The target is a fluoroacetyl-CoA-specific thioesterase-like domain-containing protein.

Target sequence: MSLEIGTKATIDYKVLNKDLAANLQISKDDAFPEVFATARMVALMECSAAKMMLPLLKDGELSVGVEVNIKHLAPTLEGDTAISTATFVGMEGKLFKFEIEVVDSGGVIGNGTHTRAIVSNERLMNGAKKRVEK

Starting nanobody, numbered sequentially: QVQLQESGGGLVQPGGSLRLSCAASGSISSFDVVGWYRQAPGKQRELVAAINSSGLTFYADSVKGRFTISRDNAKNTVYLQMNSLKPEDTAVYYCTAFLRDAGLDYWGQGTQVTVSS

A model of the two together, with the target as the first chain:
Amino acid sequence: MSLEIGTKATIDYKVLNKDLAANLQISKDDAFPEVFATARMVALMECSAAKMMLPLLKDGELSVGVEVNIKHLAPTLEGDTAISTATFVGMEGKLFKFEIEVVDSGGVIGNGTHTRAIVSNERLMNGAKKRVEK
Amino acid sequence: QVQLQESGGGLVQPGGSLRLSCAASGSISSFDVVGWYRQAPGKQRELVAAINSSGLTFYADSVKGRFTISRDNAKNTVYLQMNSLKPEDTAVYYCTAFLRDAGLDYWGQGTQVTVSS
């Protein structure tokens, strides 16, 4: 079975302390608020799309993100549930295209588009090594 | 060239269970994905469950926790165990198989499931 346009996958995710922007420091001077981090919302969005793709994977394959184009529209506090719904909207060549909406208890907190590819894990890892070889 | 034949449909009361089977005339281990779609009258066809050759599964939100897909490669058969059935599960259920790289979908004829008191 191929994916039909309009197929949906949903993940309900409780926002934990580790998911707060305040806890996503790269340098010691970074200071961010104690709300659901945009980077973590993006991770949740990717996972909802990837969930739909899981049965399409052959042995040794994974899906990977190619493009993320989203807006983060409202803040979510620790302990609330963020619900990400990905909708399959078609193919671009071999790339899978999704529209994704995230809501919390207060309504829509984010939306956007996301594109994913199927890759061989072995080829991906070998290619990464080759990229940096002399 | 591959034929899929569903069985196990029928009339069941709400809360009941059915087990659908899908027998393939060729080896199902050669397919990338096998699964089940359903279609109720006047509604868009819905992907219910799918399983790949590695055992990774997908379930529609409407059936999660109630339905279980499995495959038996030795018997060339895909199963859909449907528990805690509801009237909204009433539909024709189609077995499907997919060769991703060839873009080839195979469909069974469908089996009617009716959940009614």

All structures and effects on binding are computed, reflecting how a prediction model judges the interface, and none is measured.

## Asp105Leu

Asp105, in the binder's CDR3, packs against target Met1 and hydrogen-bonds to Ser2 and the backbone of both residues. Introducing Asp105Leu sharply lowers predicted affinity. The variant has no reliable pose, probably because leucine cannot replace the carboxylate's hydrogen bonds to the target's N-terminus.

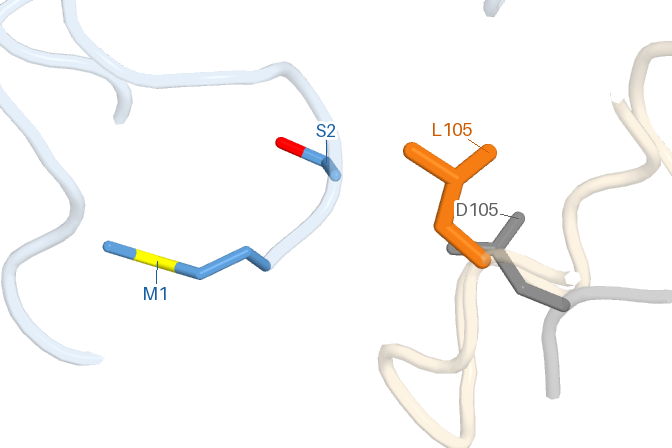
Asp105Leu beside target Met1 and Ser2, with the old side chain gray, the new one orange and target residues blue. Dashes in these pictures mark polar contacts in a single prediction; the text goes by what most predictions agree on, which may be fewer bonds.

## Phe98Glu

Phe98, also in CDR3, rests against target Met1, Ser2 and Leu56. With Phe98Glu, the modelled complex seems much more loosely bound. No convincing pose emerges, and placing a charge against this largely hydrophobic patch is likely to be costly.

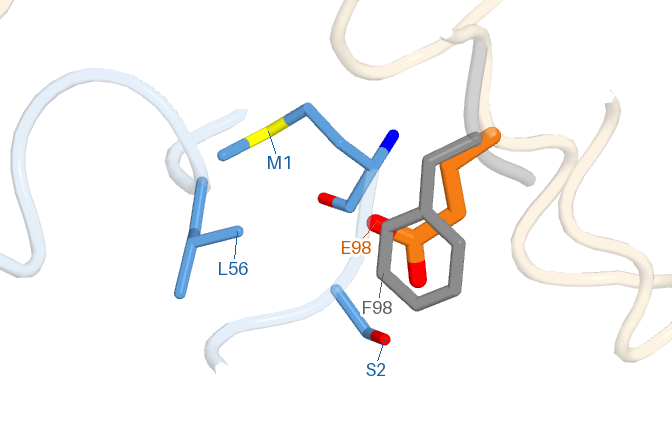
Phe98Glu laid onto the earlier pose, with target Met1, Ser2 and Leu56.

## Arg100Glu

Arg100 in CDR3 forms a salt bridge with target Glu61, hydrogen-bonds to the Leu56 backbone, and lies against Ile118 and the like-charged Lys58. Relative to the running best, Arg100Glu greatly weakens the predicted association. The model cannot place this variant with confidence. Glutamate might suit Lys58, but it presumably repels Glu61 and cannot donate the hydrogen bond.

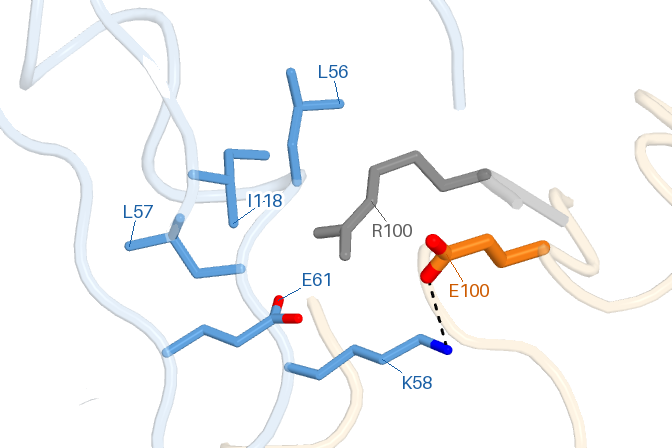
Arg100Glu with target Leu56, Lys58, Glu61 and Ile118.

## Phe98Leu

Phe98Leu replaces the binder's ring against target Met1, Ser2 and Leu56 with a branched aliphatic side chain. In comparison to the running best, this variant shows a gain in predicted affinity and is carried forward. Leu98 packs only against Met1, so a smaller hydrophobic group may simply fit more comfortably, even though it touches less.

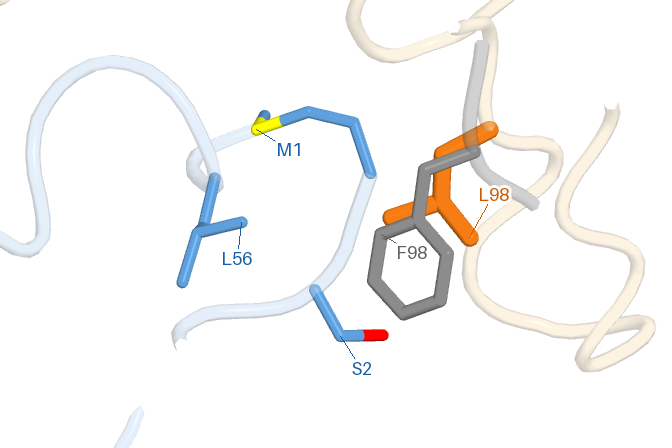
Phe98Leu with target Met1, Ser2 and Leu56.

## Ser54Ile

Ser54 in CDR2 hydrogen-bonds to target Asp59. For Ser54Ile, computed binding improves on the running best, and the mutation is kept. Ile54 packs against Asp59 instead. An exposed hydrogen bond competes with water and may be worth less than the added packing.

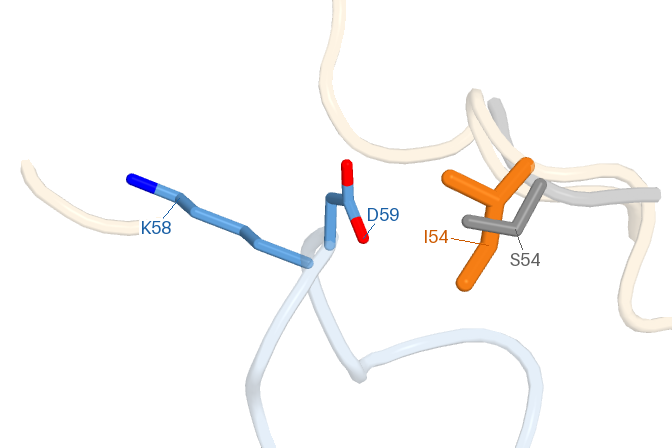
Ser54Ile beside target Lys58 and Asp59.

## Arg100Tyr

Arg100Tyr puts an aromatic ring where the binder's arginine meets target Leu56, Lys58, Glu61 and Ile118. Introducing it lowers predicted affinity steeply. With no dependable pose to inspect, I infer that bulk and a hydroxyl cannot substitute for the positive charge facing Glu61.

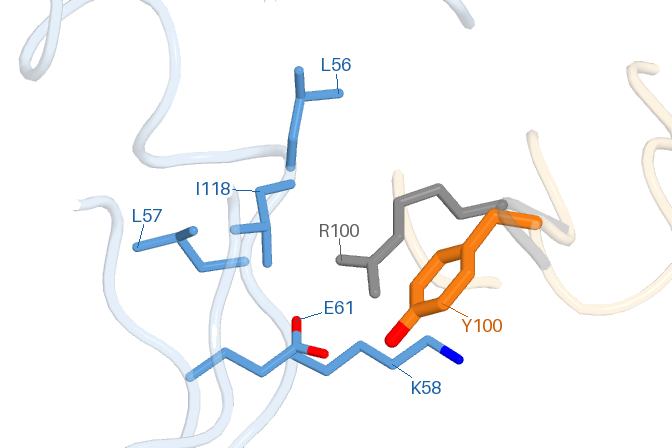
Arg100Tyr laid onto the earlier pose, with target Leu56, Lys58, Glu61 and Ile118.

## Leu98Lys

The binder's Leu98 sits against target Met1. With Leu98Lys, the predicted complex seems far more loosely bound. Its pose is uncertain, as with glutamate here, suggesting that this hydrophobic site tolerates neither sign of charge.

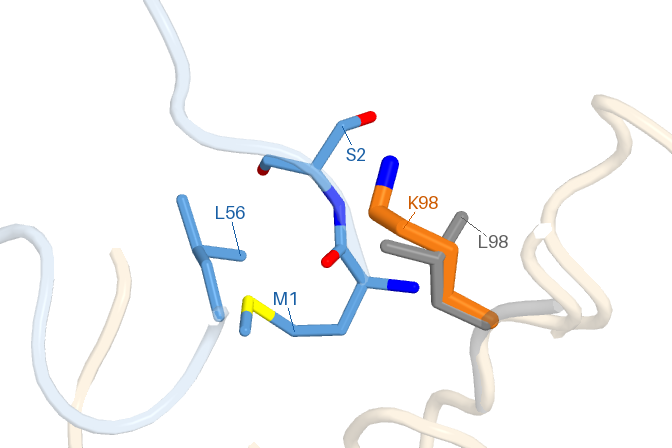
Leu98Lys laid onto the earlier pose, with target Met1, Ser2 and Leu56.

## Leu56Gly

The binder's own Leu56, in CDR2, packs against target Leu54. Relative to the running best, Leu56Gly weakens the modelled association. Glycine only grazes target Leu54 and Pro55, so the likely cost is a lost leucine-to-leucine contact, perhaps along with a floppier loop.

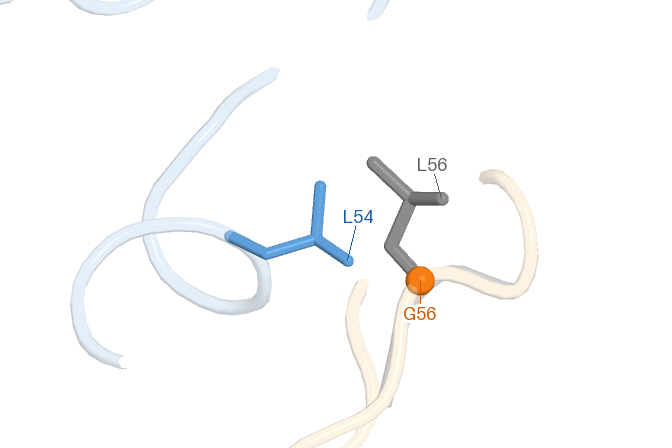
Leu56Gly beside target Leu54.

## Val33Ala

Val33 in CDR1 contacts target Met1, Pro55 and Leu56. The binder carrying Val33Ala shows a gain in predicted affinity and becomes the running best. Alanine hardly reaches those three residues, while framework Leu47 picks up a contact with target Thr7. Trimming the side chain may let the nanobody settle differently against the target.

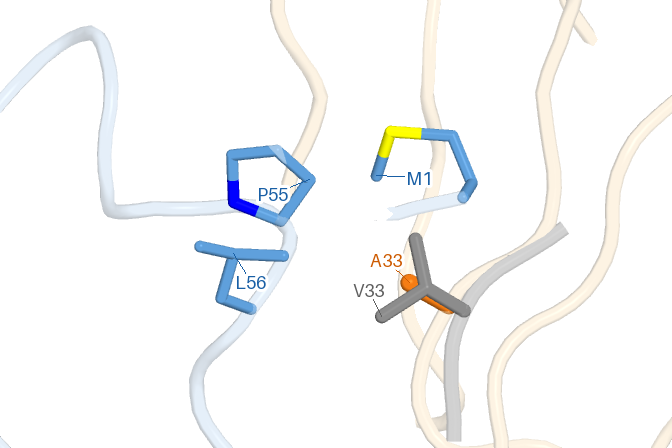
Val33Ala with target Met1, Pro55 and Leu56.

## Leu56Glu

Leu56Glu puts a charge on the CDR2 position that rests against target Leu54. Here the computed result is a loss of binding relative to the running best. Glutamate still reaches Leu54, but binder Phe58 loses its contact with target Thr7. Taken with the glycine variant, this suggests the position needs hydrophobic bulk.

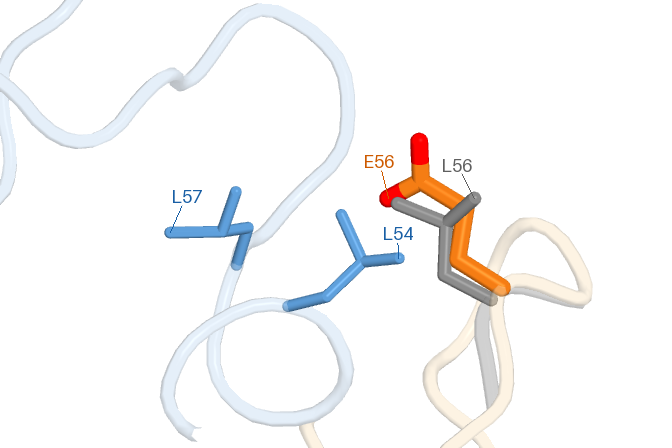
Leu56Glu with target Leu54 and Leu57.

## Arg100Ser

Arg100Ser shortens the CDR3 side chain that spans target Leu56, Lys58, Glu61 and Ile118 to a small polar one. Introducing it greatly lowers predicted affinity. Again no trustworthy pose appears. Acidic, aromatic and small replacements all fare badly, which points to arginine's combination of reach, charge and hydrogen-bond donors.

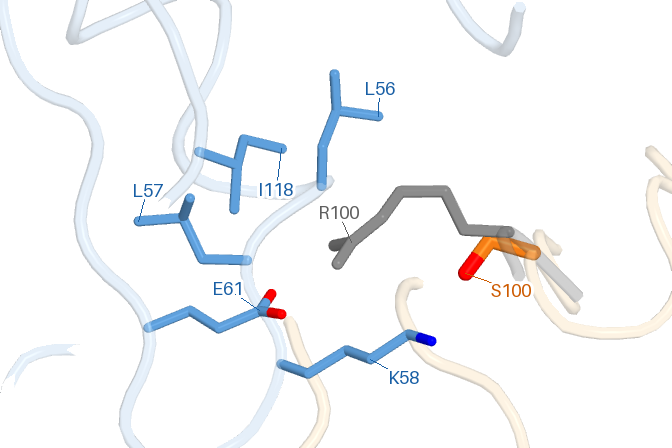
Arg100Ser with target Leu56, Lys58, Glu61 and Ile118.

## Asp101Ser

Asp101 in CDR3 makes a salt bridge with target Lys58. With Asp101Ser, the modelled complex seems much more loosely bound. Serine scarcely contacts the lysine, and framework Tyr37 loses its packing against target Met1. The ion pair probably helps anchor CDR3, and may offset the closeness of binder Arg100 to that same lysine.

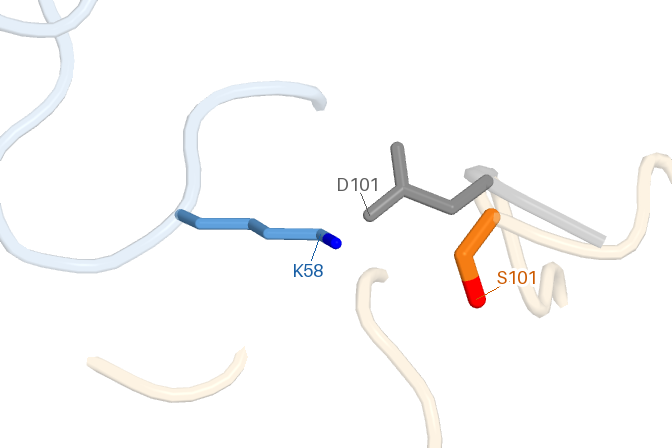
Asp101Ser beside target Lys58.

## Asp32Tyr

Asp32 in CDR1 lies against target Lys58, with which it forms a salt bridge in the starting design. Relative to the running best, Asp32Tyr severely weakens the predicted association. The pose is unresolved, so the cause could be the lost negative charge near the lysine, crowding by the ring, or both.

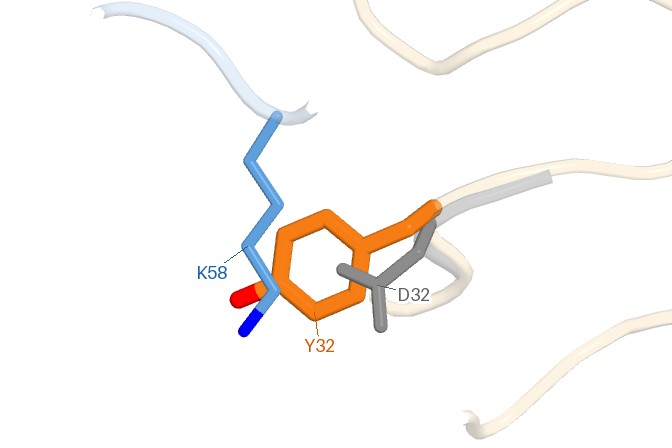
Asp32Tyr laid onto the earlier pose, with target Lys58.

## Asn52Ile

Asn52 in CDR2 hydrogen-bonds to the backbone of target Leu54 and Leu57 and rests on Pro55. The binder carrying Asn52Ile shows a large loss of predicted affinity. No credible pose is found. Although the neighbouring target side chains are hydrophobic, the amide engages main chain at the end of a helix, which isoleucine would presumably leave without hydrogen-bond partners.

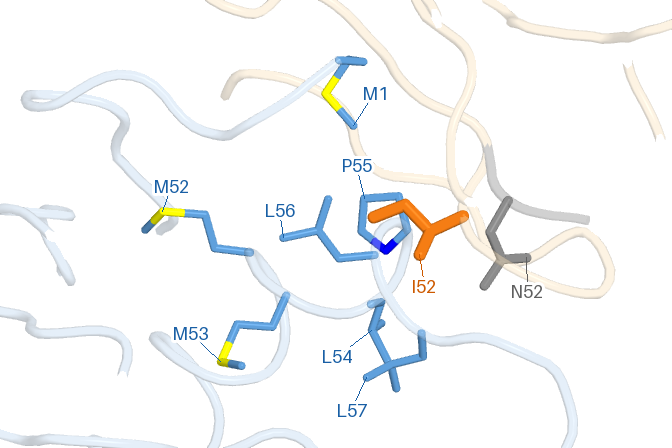
Asn52Ile laid onto the earlier pose, with target Leu54, Pro55, Leu56 and Leu57.

## Leu98Tyr

Leu98Tyr returns a ring to the CDR3 position that packs against target Met1. Computed binding for this variant falls below the running best. Tyrosine reaches target Met1, Ser2 and Leu56, and binder Ala33, Leu56 and Asp105 gain packing against target Met1, Leu57 and Ser2, respectively. The extra contacts do not explain the loss, but leucine now outdoes both aromatics tried, suggesting limited room.

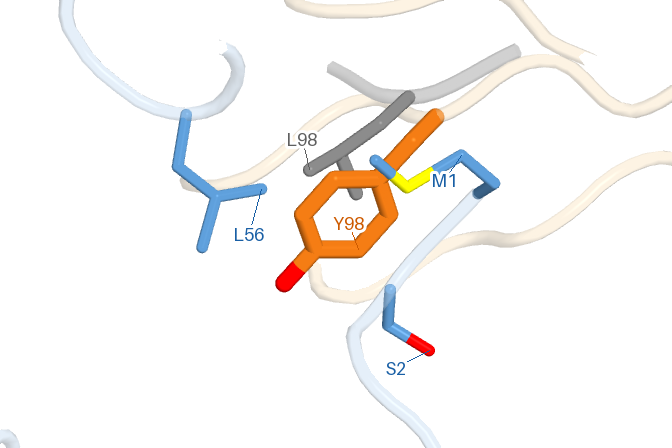
Leu98Tyr with target Met1, Ser2 and Leu56.

## Ile51Thr

Ile51 in CDR2 only brushes target Pro55. Introducing Ile51Thr raises predicted affinity, and the mutation is kept. Threonine is just as marginal to the interface, but binder Leu56 now packs against target Leu57. The effect may be indirect, through the set of CDR2, though the contacts do not establish this.

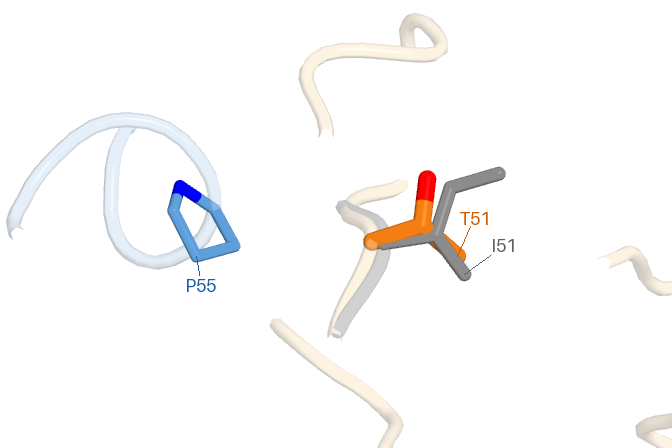
Ile51Thr beside target Pro55.

## What the predictions favor

The best design overall carries Val33Ala + Ile51Thr + Ser54Ile + Phe98Leu. It has a confidently modelled interface and is predicted to bind far better than the starting nanobody.

Final sequence: QVQLQESGGGLVQPGGSLRLSCAASGSISSFDAVGWYRQAPGKQRELVAATNSIGLTFYADSVKGRFTISRDNAKNTVYLQMNSLKPEDTAVYYCTALLRDAGLDYWGQGTQVTVSS

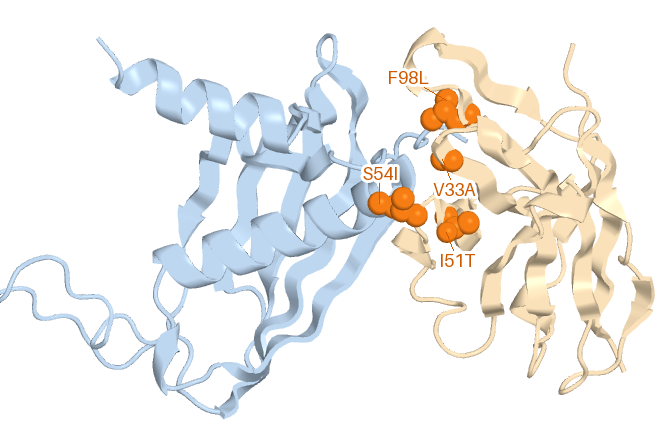
The final complex, with the target pale blue, the binder pale orange and the mutated side chains as orange spheres.

The predictions favor a binder that holds three polar sites. Binder Asp105 hydrogen-bonds to the target's N-terminal Met1 and Ser2, and binder Asn52 to the backbone of target Leu54 and Leu57. Around target Lys58 and Glu61, the binder needs matching charges, with Asp32 and Asp101 by the lysine and Arg100 paired with the glutamate. Every replacement tried at these five positions brings a large predicted loss.

Elsewhere, the preference is for modest, uncharged side chains: leucine at binder position 98 against target Met1, leucine at 56 against target Leu54 and Leu57, isoleucine at 54 against target Asp59, alanine at 33 and threonine at 51. The framework adds contacts that no variant tests, including binder Arg45 with target Glu4, and binder Phe58 across target Thr7, Ala9, Lys51, Met52 and Pro55.

The models argue against charges or rings at binder position 98, against glycine or an acid at 56, and against trading the polar anchors for hydrophobic bulk. They also caution against adding contacts for their own sake, since at binder positions 33 and 98 the side chain that touches less gives the better predicted binding.